User: The target is a bacterial adenosylhomocysteinase: MELNNIKSHFTATGIVFNKKGQFLFHFHPKIACWLPPGGHIEENEEPQDAALREIKEETGLQCECLSYQPELALNLVNKDVVELIKPLAILKEPINDKKEGFHYHIDMIYLCRPLLHSKLTNNSFHWLTLAELKTKETPENVIRLIELTEKLLKQNFIKLS
The starting nanobody is: QVQLVESGGGLVQAGGSLRLSCGASGTIFSILGMGWYRQASGKQRELVASINTKGTTNYADSVKGRFTISRDNAKNTVYLQMNSLKPEDTAVYYCKALQVFLHGPSEYWGQGTQVTVSS

Modelled complex:
């Protein structure tokens, strides 16, 4: 089988939730779907920082990424090696757009919450429950990610502060 | 990858009707947004009708009341029923599927089917 040289782009997504059990979404008018914040990971950028940067740029919120399995931490003594937060999921998404044609996004999904006193400044973003999202044009993989997040919250696998 | 195959185009007299079909394969059909676009000679491709995964429809003003988009998820098919056809409706009609992921759309197009409305 001959392999084609298909490009992959690295992206980061923020699943941002609040204490009311709502998730941060906006409607993309050109594609007519509800999506969470996110975008491409820049050169030399850590994936969790890319998620936080995209959230801030798109929504105005300052957030933190959450660890949900602290028992699996390496707990390294060597301070020169830093263990980054594990994504909730890593998805390989086939993209076919006019600009670049067919390519992949390797999408790193992070659980995030707003920092204390941070405020949403973009009125195109809304806090929605899972039930509300299910009534809207929302991609299936997004619905599954929200369902997984709710399961982790119910089971106290997400470390809250 | 999603594959789309249109059928049902042809030559018809003004005032007549045609039904276009678009069969989709390569993914779960019920998660696709579907649409019909058309391109007349020398013009840009324009939206005719769309139907999302919830069944919500949208129509170009020029076809409202005359065209109906529908989907049959059991047959992996989207239809465009075109009634009261006018010569202005002459174009190549394209089926489009839209699959949206977190950071970009995947758009897939059929090959197009010619509709010619004679006066």
């Amino acid at each position: 089988m001959e392999l084609n040289n298909i490009k992959s782009h690295f992206t980061a997504t923020g699943i941002v939730f609040n204490k009311k059990g709502q998730f941060l979404f906006h409607f993309h008018p050109k594609i007519a779907c509800w999506l969470p914040p996110g975008g491409h990971i820049e050169e030399n950028e850590e994936p969790q920082d890319a998620a936080l940067r995209e959230i801030k740029e798109e929504t105005g919120l300052q957030c933190e990424c959450l660890s949900y399995q602290p028992e699996l931490a390496l707990n390294l003594v060597n301070k020169d090696v830093v263990e980054l937060i594990k994504p909730l999921a890593i998805l390989k998404e086939p993209i076919n757009d006019k600009k670049e044609g067919f390519h992949y996004h390797i999408d790193m999904i992070y659980l995030c919450r707003p920092l204390l006193h941070s405020k949403l400044t973009n009125n195109s973003f809304h806090w929605l429950t899972l039930a509300e999202l299910k009534t809207k044009e929302t991609p299936e993989n997004v619905i599954r990610l929200i369902e997984l997040t709710e399961k982790l919250l119910k089971q106290n696998f997400i470390k809250l502060s | 990858q999603v594959q789309l195959v249109e059928s049902g185009g042809g030559l018809v007299q003004a005032g007549g009707s045609l039904r276009l079909s678009c069969g989709a394969s390569g993914t779960i059909f019920s998660i696709l947004g579907m649409g019909w676009y058309r391109q007349a000679s020398g013009k840009q491709r324009e939206l005719v009708a769309s139907i999302n995964t919830k069944g919500t429809t949208n129509y170009a003003d020029s076809v409202k009341g005359r065209f109906t988009i529908s989907r049959d998820n059991a047959k992996n098919t989207v239809y465009l029923q075109m009634n009261s056809l006018k010569p202005e409706d002459t174009a190549v009609y394209y089926c489009k599927a839209l699959q949206v992921f977190l950071h970009g759309p995947s758009e897939y197009w059929g090959q197009g089917t010619q509709v010619t409305v004679s006066s």
Where does it sit on the target?

Expert: The complexes here are modeled, so every structure and binding outcome is a prediction rather than a measurement. Numbering runs sequentially along each chain, without an antibody scheme.

CDR3 makes most of the interface. Its L102 and H103 lie against target strands around T11, T13, G38 and D107, while its F101, S106, E107 and Y108 follow the target strand from E93 to N96. Binder L98, V100 and P105 gather around target I31. In CDR2, N52, T53 and K54 meet the target stretch from K134 to E137.

User: Is there any binding benefit from G104N?

Expert: Yes, a predicted benefit. This CDR3 glycine only grazes target I95, whereas asparagine rests against target H105. A small polar side chain probably fills space that glycine leaves empty. This variant becomes the best design so far.

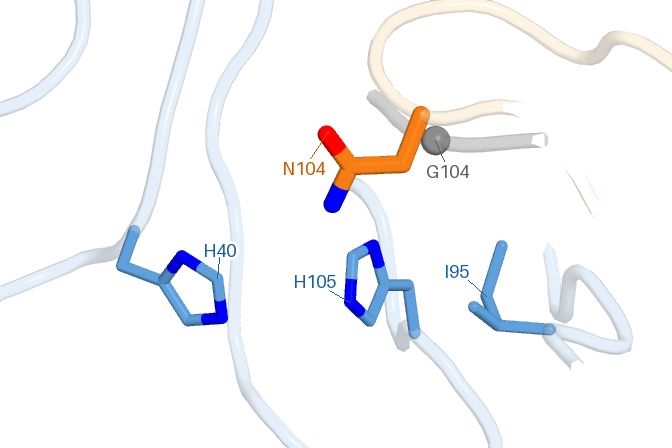
G104N near target H40, I95 and H105, with the old side chain gray, the new one orange and target residues blue. Here and below, any dashes link polar atoms that lie close in one sampled model; the discussion ignores those that don't recur across predictions.

User: Should H103Y be avoided?

Expert: As a single mutation on this design, yes: predicted binding drops. In CDR3, H103 lies against target T11, T13 and G38 and hydrogen-bonds to T13. The tyrosine variant has no reliable pose, so a poor fit of the larger ring in these surroundings is only a guess. Histidine stays.

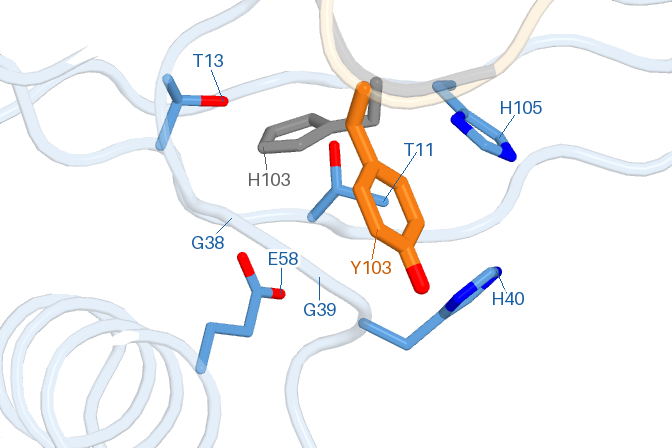
H103Y beside target T11, T13, G38 and G39.

User: I'm curious whether L102K leaves the target bound more firmly than the best design so far does.

Expert: No, far less firmly in the prediction. This CDR3 leucine touches target T13, D107, I109 and V142, and the lysine variant cannot be placed with confidence. Despite the nearby aspartate, a long charged chain may be hard to fit into this partly hydrophobic spot. The mutation is dropped.

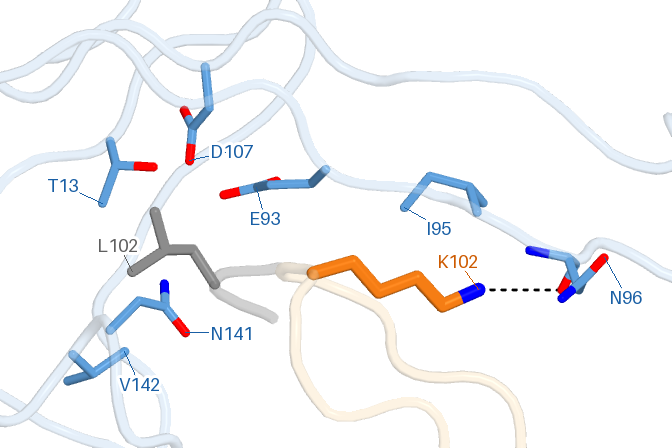
L102K among target T13, E93, D107 and V142.

User: Would you expect L102T to loosen the binder's hold?

Expert: No, it is predicted to tighten it. Threonine trades leucine's packing for contact with target E93 and hydrogen bonds to target E93 and D107. A short side chain with a hydroxyl seems well suited to these carboxylates. L102T is carried forward with G104N.

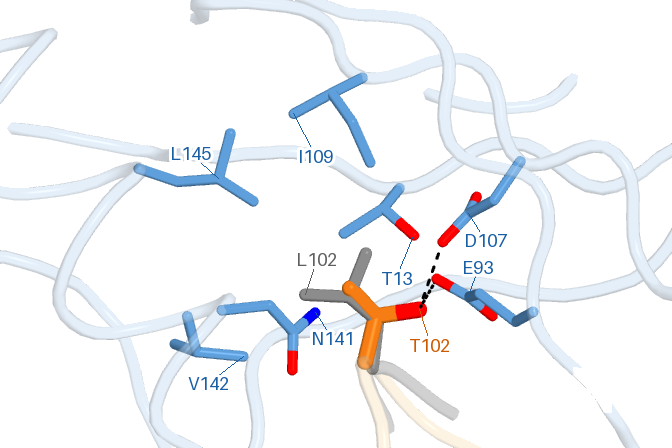
L102T with target T13, E93, D107 and I109.

User: Is E107D something I'd regret ordering, binding-wise?

Expert: Probably; computed binding gets much worse. Binder E107, late in CDR3, hydrogen-bonds through its backbone to target N96, and the aspartate variant has no dependable pose. Aspartate keeps both the charge and the backbone groups, so the contacts don't explain the loss. Glutamate stays.

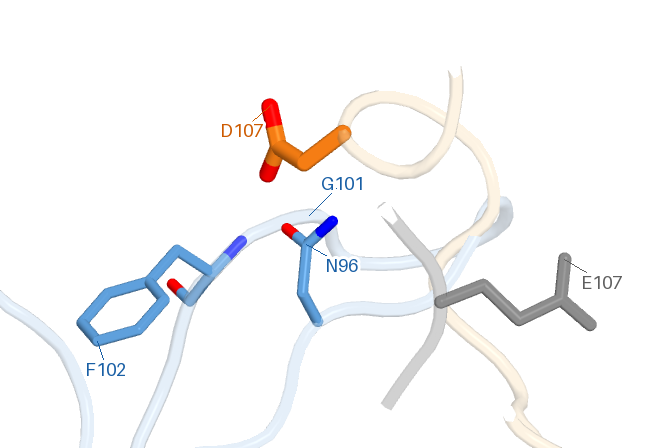
E107D laid onto the earlier design's pose, near target N96, G101 and F102.

User: Can you tell me whether I31V+H103Y+P105Y improves or worsens binding?

Expert: It improves predicted binding. Binder position 31, in CDR1, makes no lasting contact before or after. In CDR3, Y103 lacks histidine's hydrogen bond to target T13 but lies against target T11, G38 and G39, where the glycines may leave room for a flat ring. Y105 keeps proline's contact with target I31 and also reaches target H28.

Elsewhere, binder F101 gains contact with target I95 and loses N141, binder T102 hydrogen-bonds to target T13, and binder V100 leaves target L35. No single mutation can take the credit. H103Y alone is unfavorable in the earlier design, so its companions or the intervening L102T may matter. All three are carried forward.

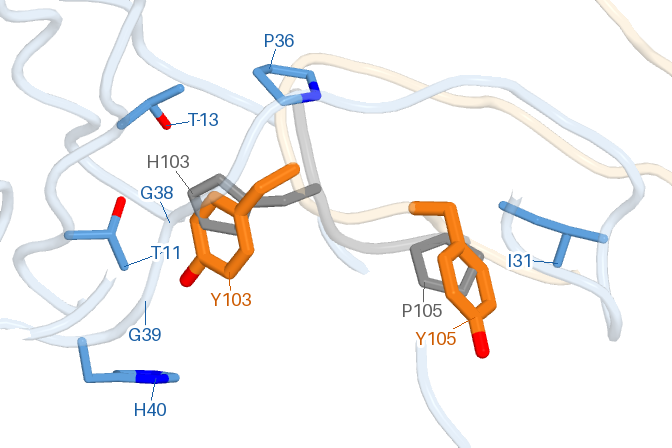
H103Y+P105Y with target T11, I31, G38 and G39.

User: Any binding benefit from Y105S?

Expert: None; it's a large predicted liability. Serine still touches target I31 but no longer reaches H28, although binder V100 regains target L35. This suggests that the aromatic ring matters because it spans the target's histidine and isoleucine. Tyrosine stays.

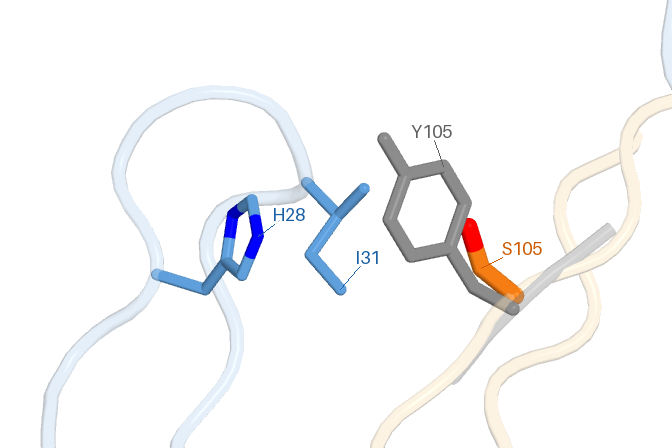
Y105S beside target H28 and I31.

User: Should I avoid S106T?

Expert: Yes, modeled binding drops. Both residues touch target I95 and N96 and hydrogen-bond to the N96 backbone, but threonine loses the bond to the target P94 backbone. Its CDR3 neighbors suffer too: F101 leaves target I95, Y108 leaves target N96, and E107 loses its backbone-to-backbone bond with N96. The added methyl may nudge the loop off this strand, so serine stays.

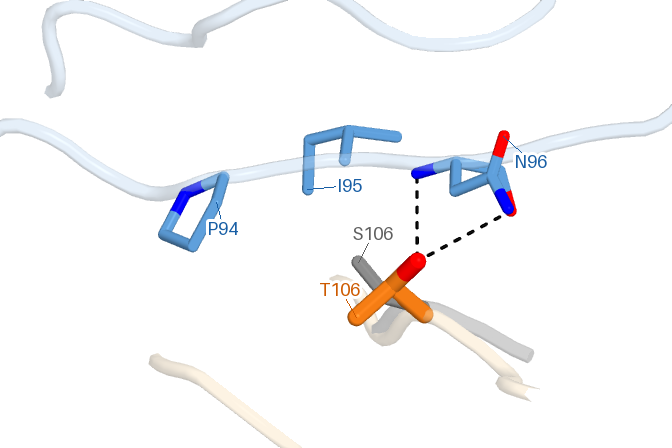
S106T along target P94, I95 and N96.

User: Does F101L leave the target bound more firmly than the best design so far does?

Expert: No, about as firmly, by prediction. At this CDR3 position, leucine keeps contact with target E93 and P94 but not I95. Binder T102 exchanges its hydrogen bonds to target T13 and D107 for a bond to N141, and binder V100 leaves target I31. The aromatic ring appears dispensable, but leucine is not adopted.

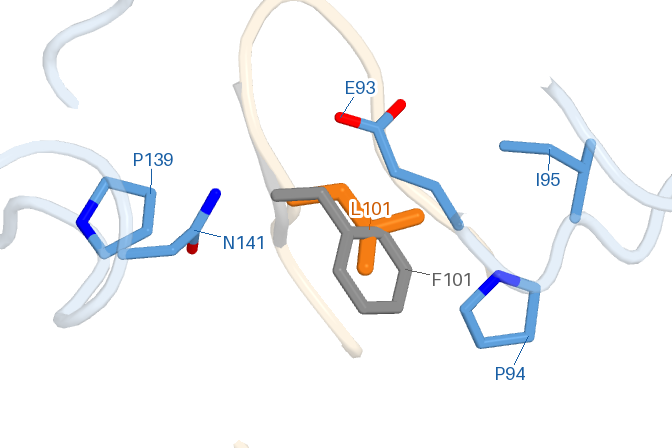
F101L near target E93, P94 and I95.

User: Would you expect K54Y to loosen the hold on the target?

Expert: Yes, the predicted hold loosens sharply. In CDR2, K54 hydrogen-bonds to the backbone of target K134 and lies along T135 and K136. Tyrosine instead rests on target E137, while binder T53 loses its packing and backbone hydrogen bond there. A flexible chain ending in an amine probably reaches the target backbone in a way the stiff ring cannot. Lysine stays.

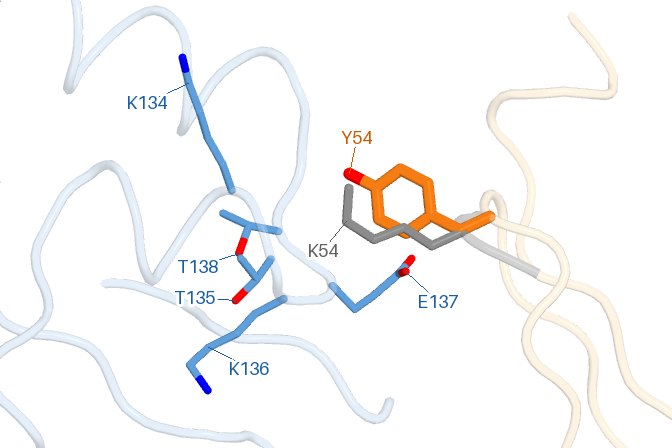
K54Y beside target K134, T135, K136 and E137.

User: Would I regret ordering Y105D?

Expert: Probably; binding is predicted to get far worse. Tyrosine leans on target H28 and I31, while the aspartate variant finds no convincing placement. A short, charged side chain is presumably a poor substitute for that broad packing surface. The mutation is not kept.

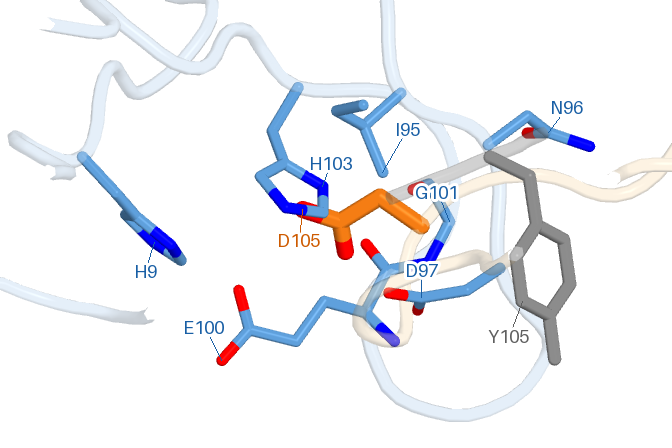
Y105D laid onto the earlier design's pose, with target I95, N96, D97 and E100.

User: Does F101P improve or worsen binding?

Expert: It improves it, according to the prediction. Proline keeps contact with target E93, gives up P94 and I95, and gains a hydrogen bond from its backbone to target N141. Binder T102 now packs against target E93 and leaves T13, binder Y103 adds target P36, and binder V100 loses target I31. Since leucine here is neutral, the gain may come from proline's restraint of the loop more than from removing the aromatic ring. F101P joins the best design so far.

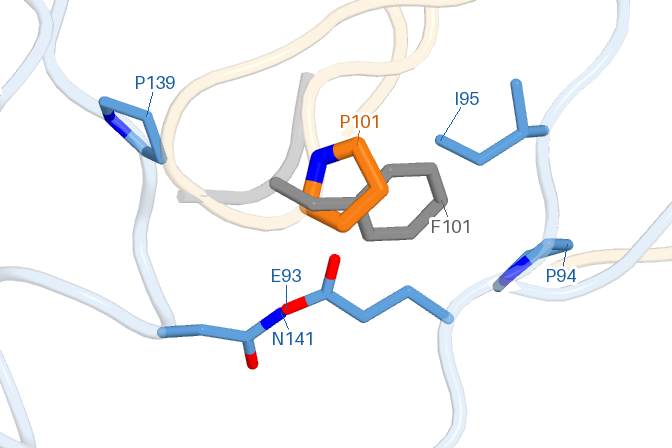
F101P with target E93, P94, I95 and N141.

User: Is there any benefit from Y103W+N104S+Y105M?

Expert: None; the combination is a major predicted liability. Beforehand, binder Y103 covers target T11, P36, G38 and G39, and binder N104 touches target H105. Binder Y105 meets target H28 and I31 and, in this design, hydrogen-bonds to target K30. The variant has no trustworthy pose, and the blame can't be divided among its mutations. None is kept.

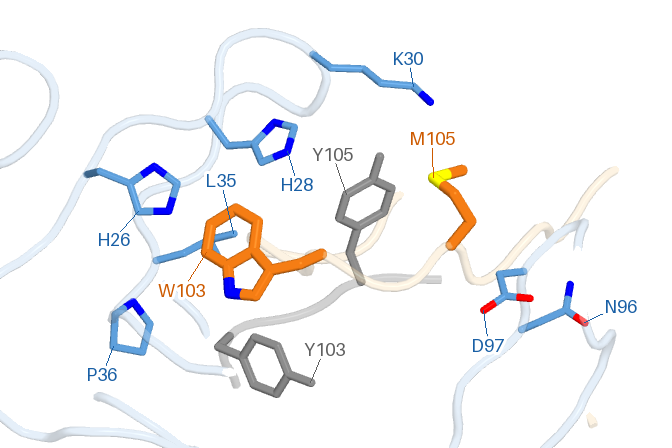
Y103W+Y105M laid onto the earlier design's pose, near target H28, K30, L35 and P36.

User: Should K54A be avoided?

Expert: Yes, computed binding falls steeply, and the pose becomes uncertain. Alanine has neither the amine that bonds to the target K134 backbone nor the length to lie along T135 and K136. With tyrosine also unfavorable, the likely problem is losing lysine's own contacts. K54 stays.

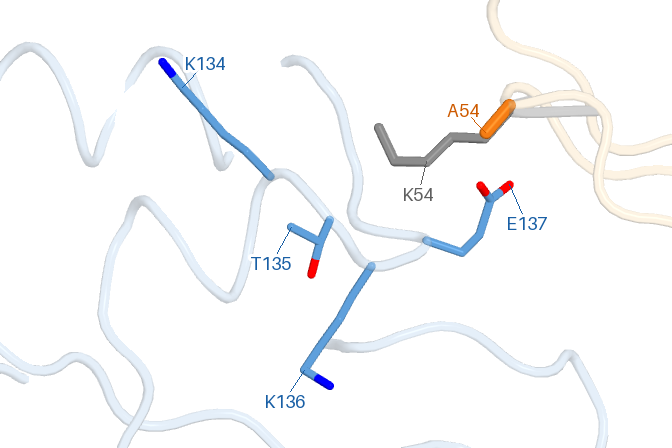
K54A laid onto the earlier design's pose, beside target K134, T135 and K136.

User: I'd like to know whether V31R+K54V+Y105F holds the target more firmly than the best design so far.

Expert: No, it is predicted to hold far less firmly, with no reliable pose. Binder V31 only brushes target E140. K54V removes the amine that bonds to target K134, and Y105F removes the hydroxyl that presumably bonds to target K30. The other results at position 54 make valine a suspect, but this variant isolates nothing. All three are dropped.

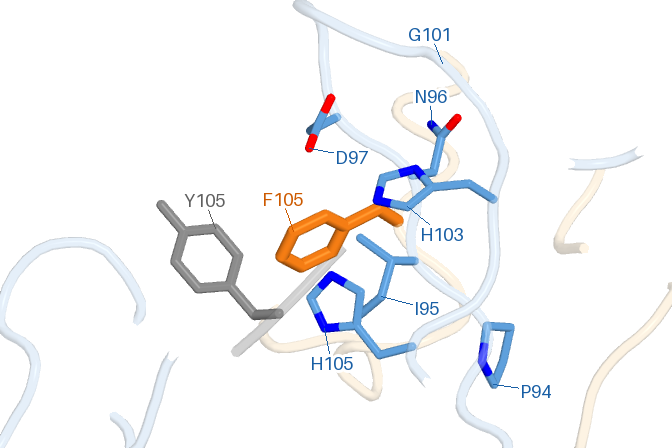
Y105F laid onto the earlier design's pose, with target P94, I95, N96 and D97.

User: Would K54P loosen the binder's hold?

Expert: Yes, greatly, in the model. Proline only skims target E137, in place of lysine's contacts with K134, T135 and K136. In CDR3, Y103 gains a hydrogen bond to target H105 while N104 loses its contact there. Again the missing reach and amine are a plausible cause, and lysine stays.

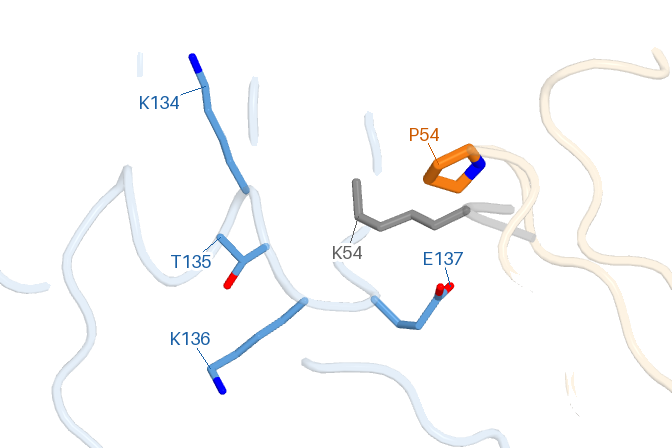
K54P near target K134, T135, K136 and E137.

User: Is T102Y a mutation I'd regret ordering?

Expert: Probably; expected binding is much worse. Threonine hydrogen-bonds to target E93 and D107 and nestles against E93 and V142, while the tyrosine variant can't be placed reliably. Leucine fits here, threonine does better, and lysine and tyrosine do badly, which suggests little room for a long side chain. Threonine stays.

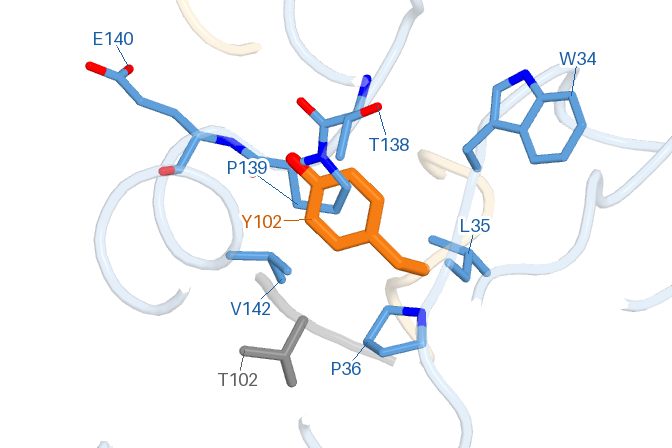
T102Y laid onto the earlier design's pose, among target L35, P36, P139 and V142.

User: Which design is best overall?

Expert: The one carrying I31V+F101P+L102T+H103Y+G104N+P105Y. It is predicted to bind far better than the start, and its interface is modeled with confidence.

Its sequence is: QVQLVESGGGLVQAGGSLRLSCGASGTIFSVLGMGWYRQASGKQRELVASINTKGTTNYADSVKGRFTISRDNAKNTVYLQMNSLKPEDTAVYYCKALQVPTYNYSEYWGQGTQVTVSS

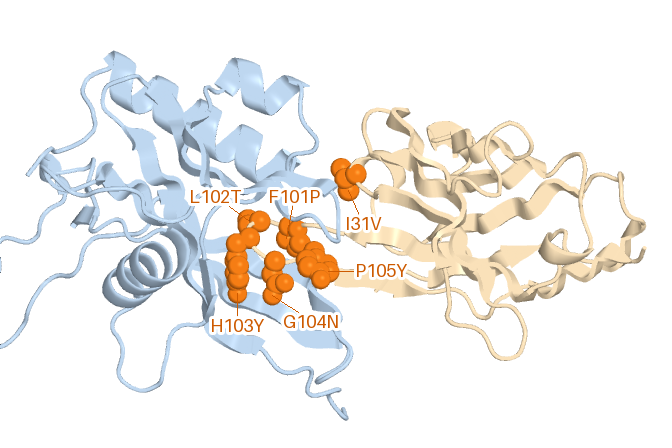
The whole final complex, with the target pale blue, the binder pale orange and the side chains that differ from the start as orange spheres.

User: What does this target want from a binder?

Expert: The predictions favor a closely fitted CDR3 supported by CDR2. In CDR3, they favor proline at 101, beside target E93 and N141, and a short hydrogen-bonding threonine at 102, facing target E93 and D107. Asparagine at 104 reaches target H105, and tyrosine at 105 spans target H28, K30 and I31. Tyrosine at 103 fits over target G38 and G39, though it is supported only in combination. Binder S106 and E107 hold the target strand at N96. In CDR2, N52 and T53 meet target E137, and lysine at 54 reaches the target K134 backbone.

The predictions argue against replacing binder K54, putting long side chains at 102 or small polar ones at 105, and making even the conservative changes S106T and E107D.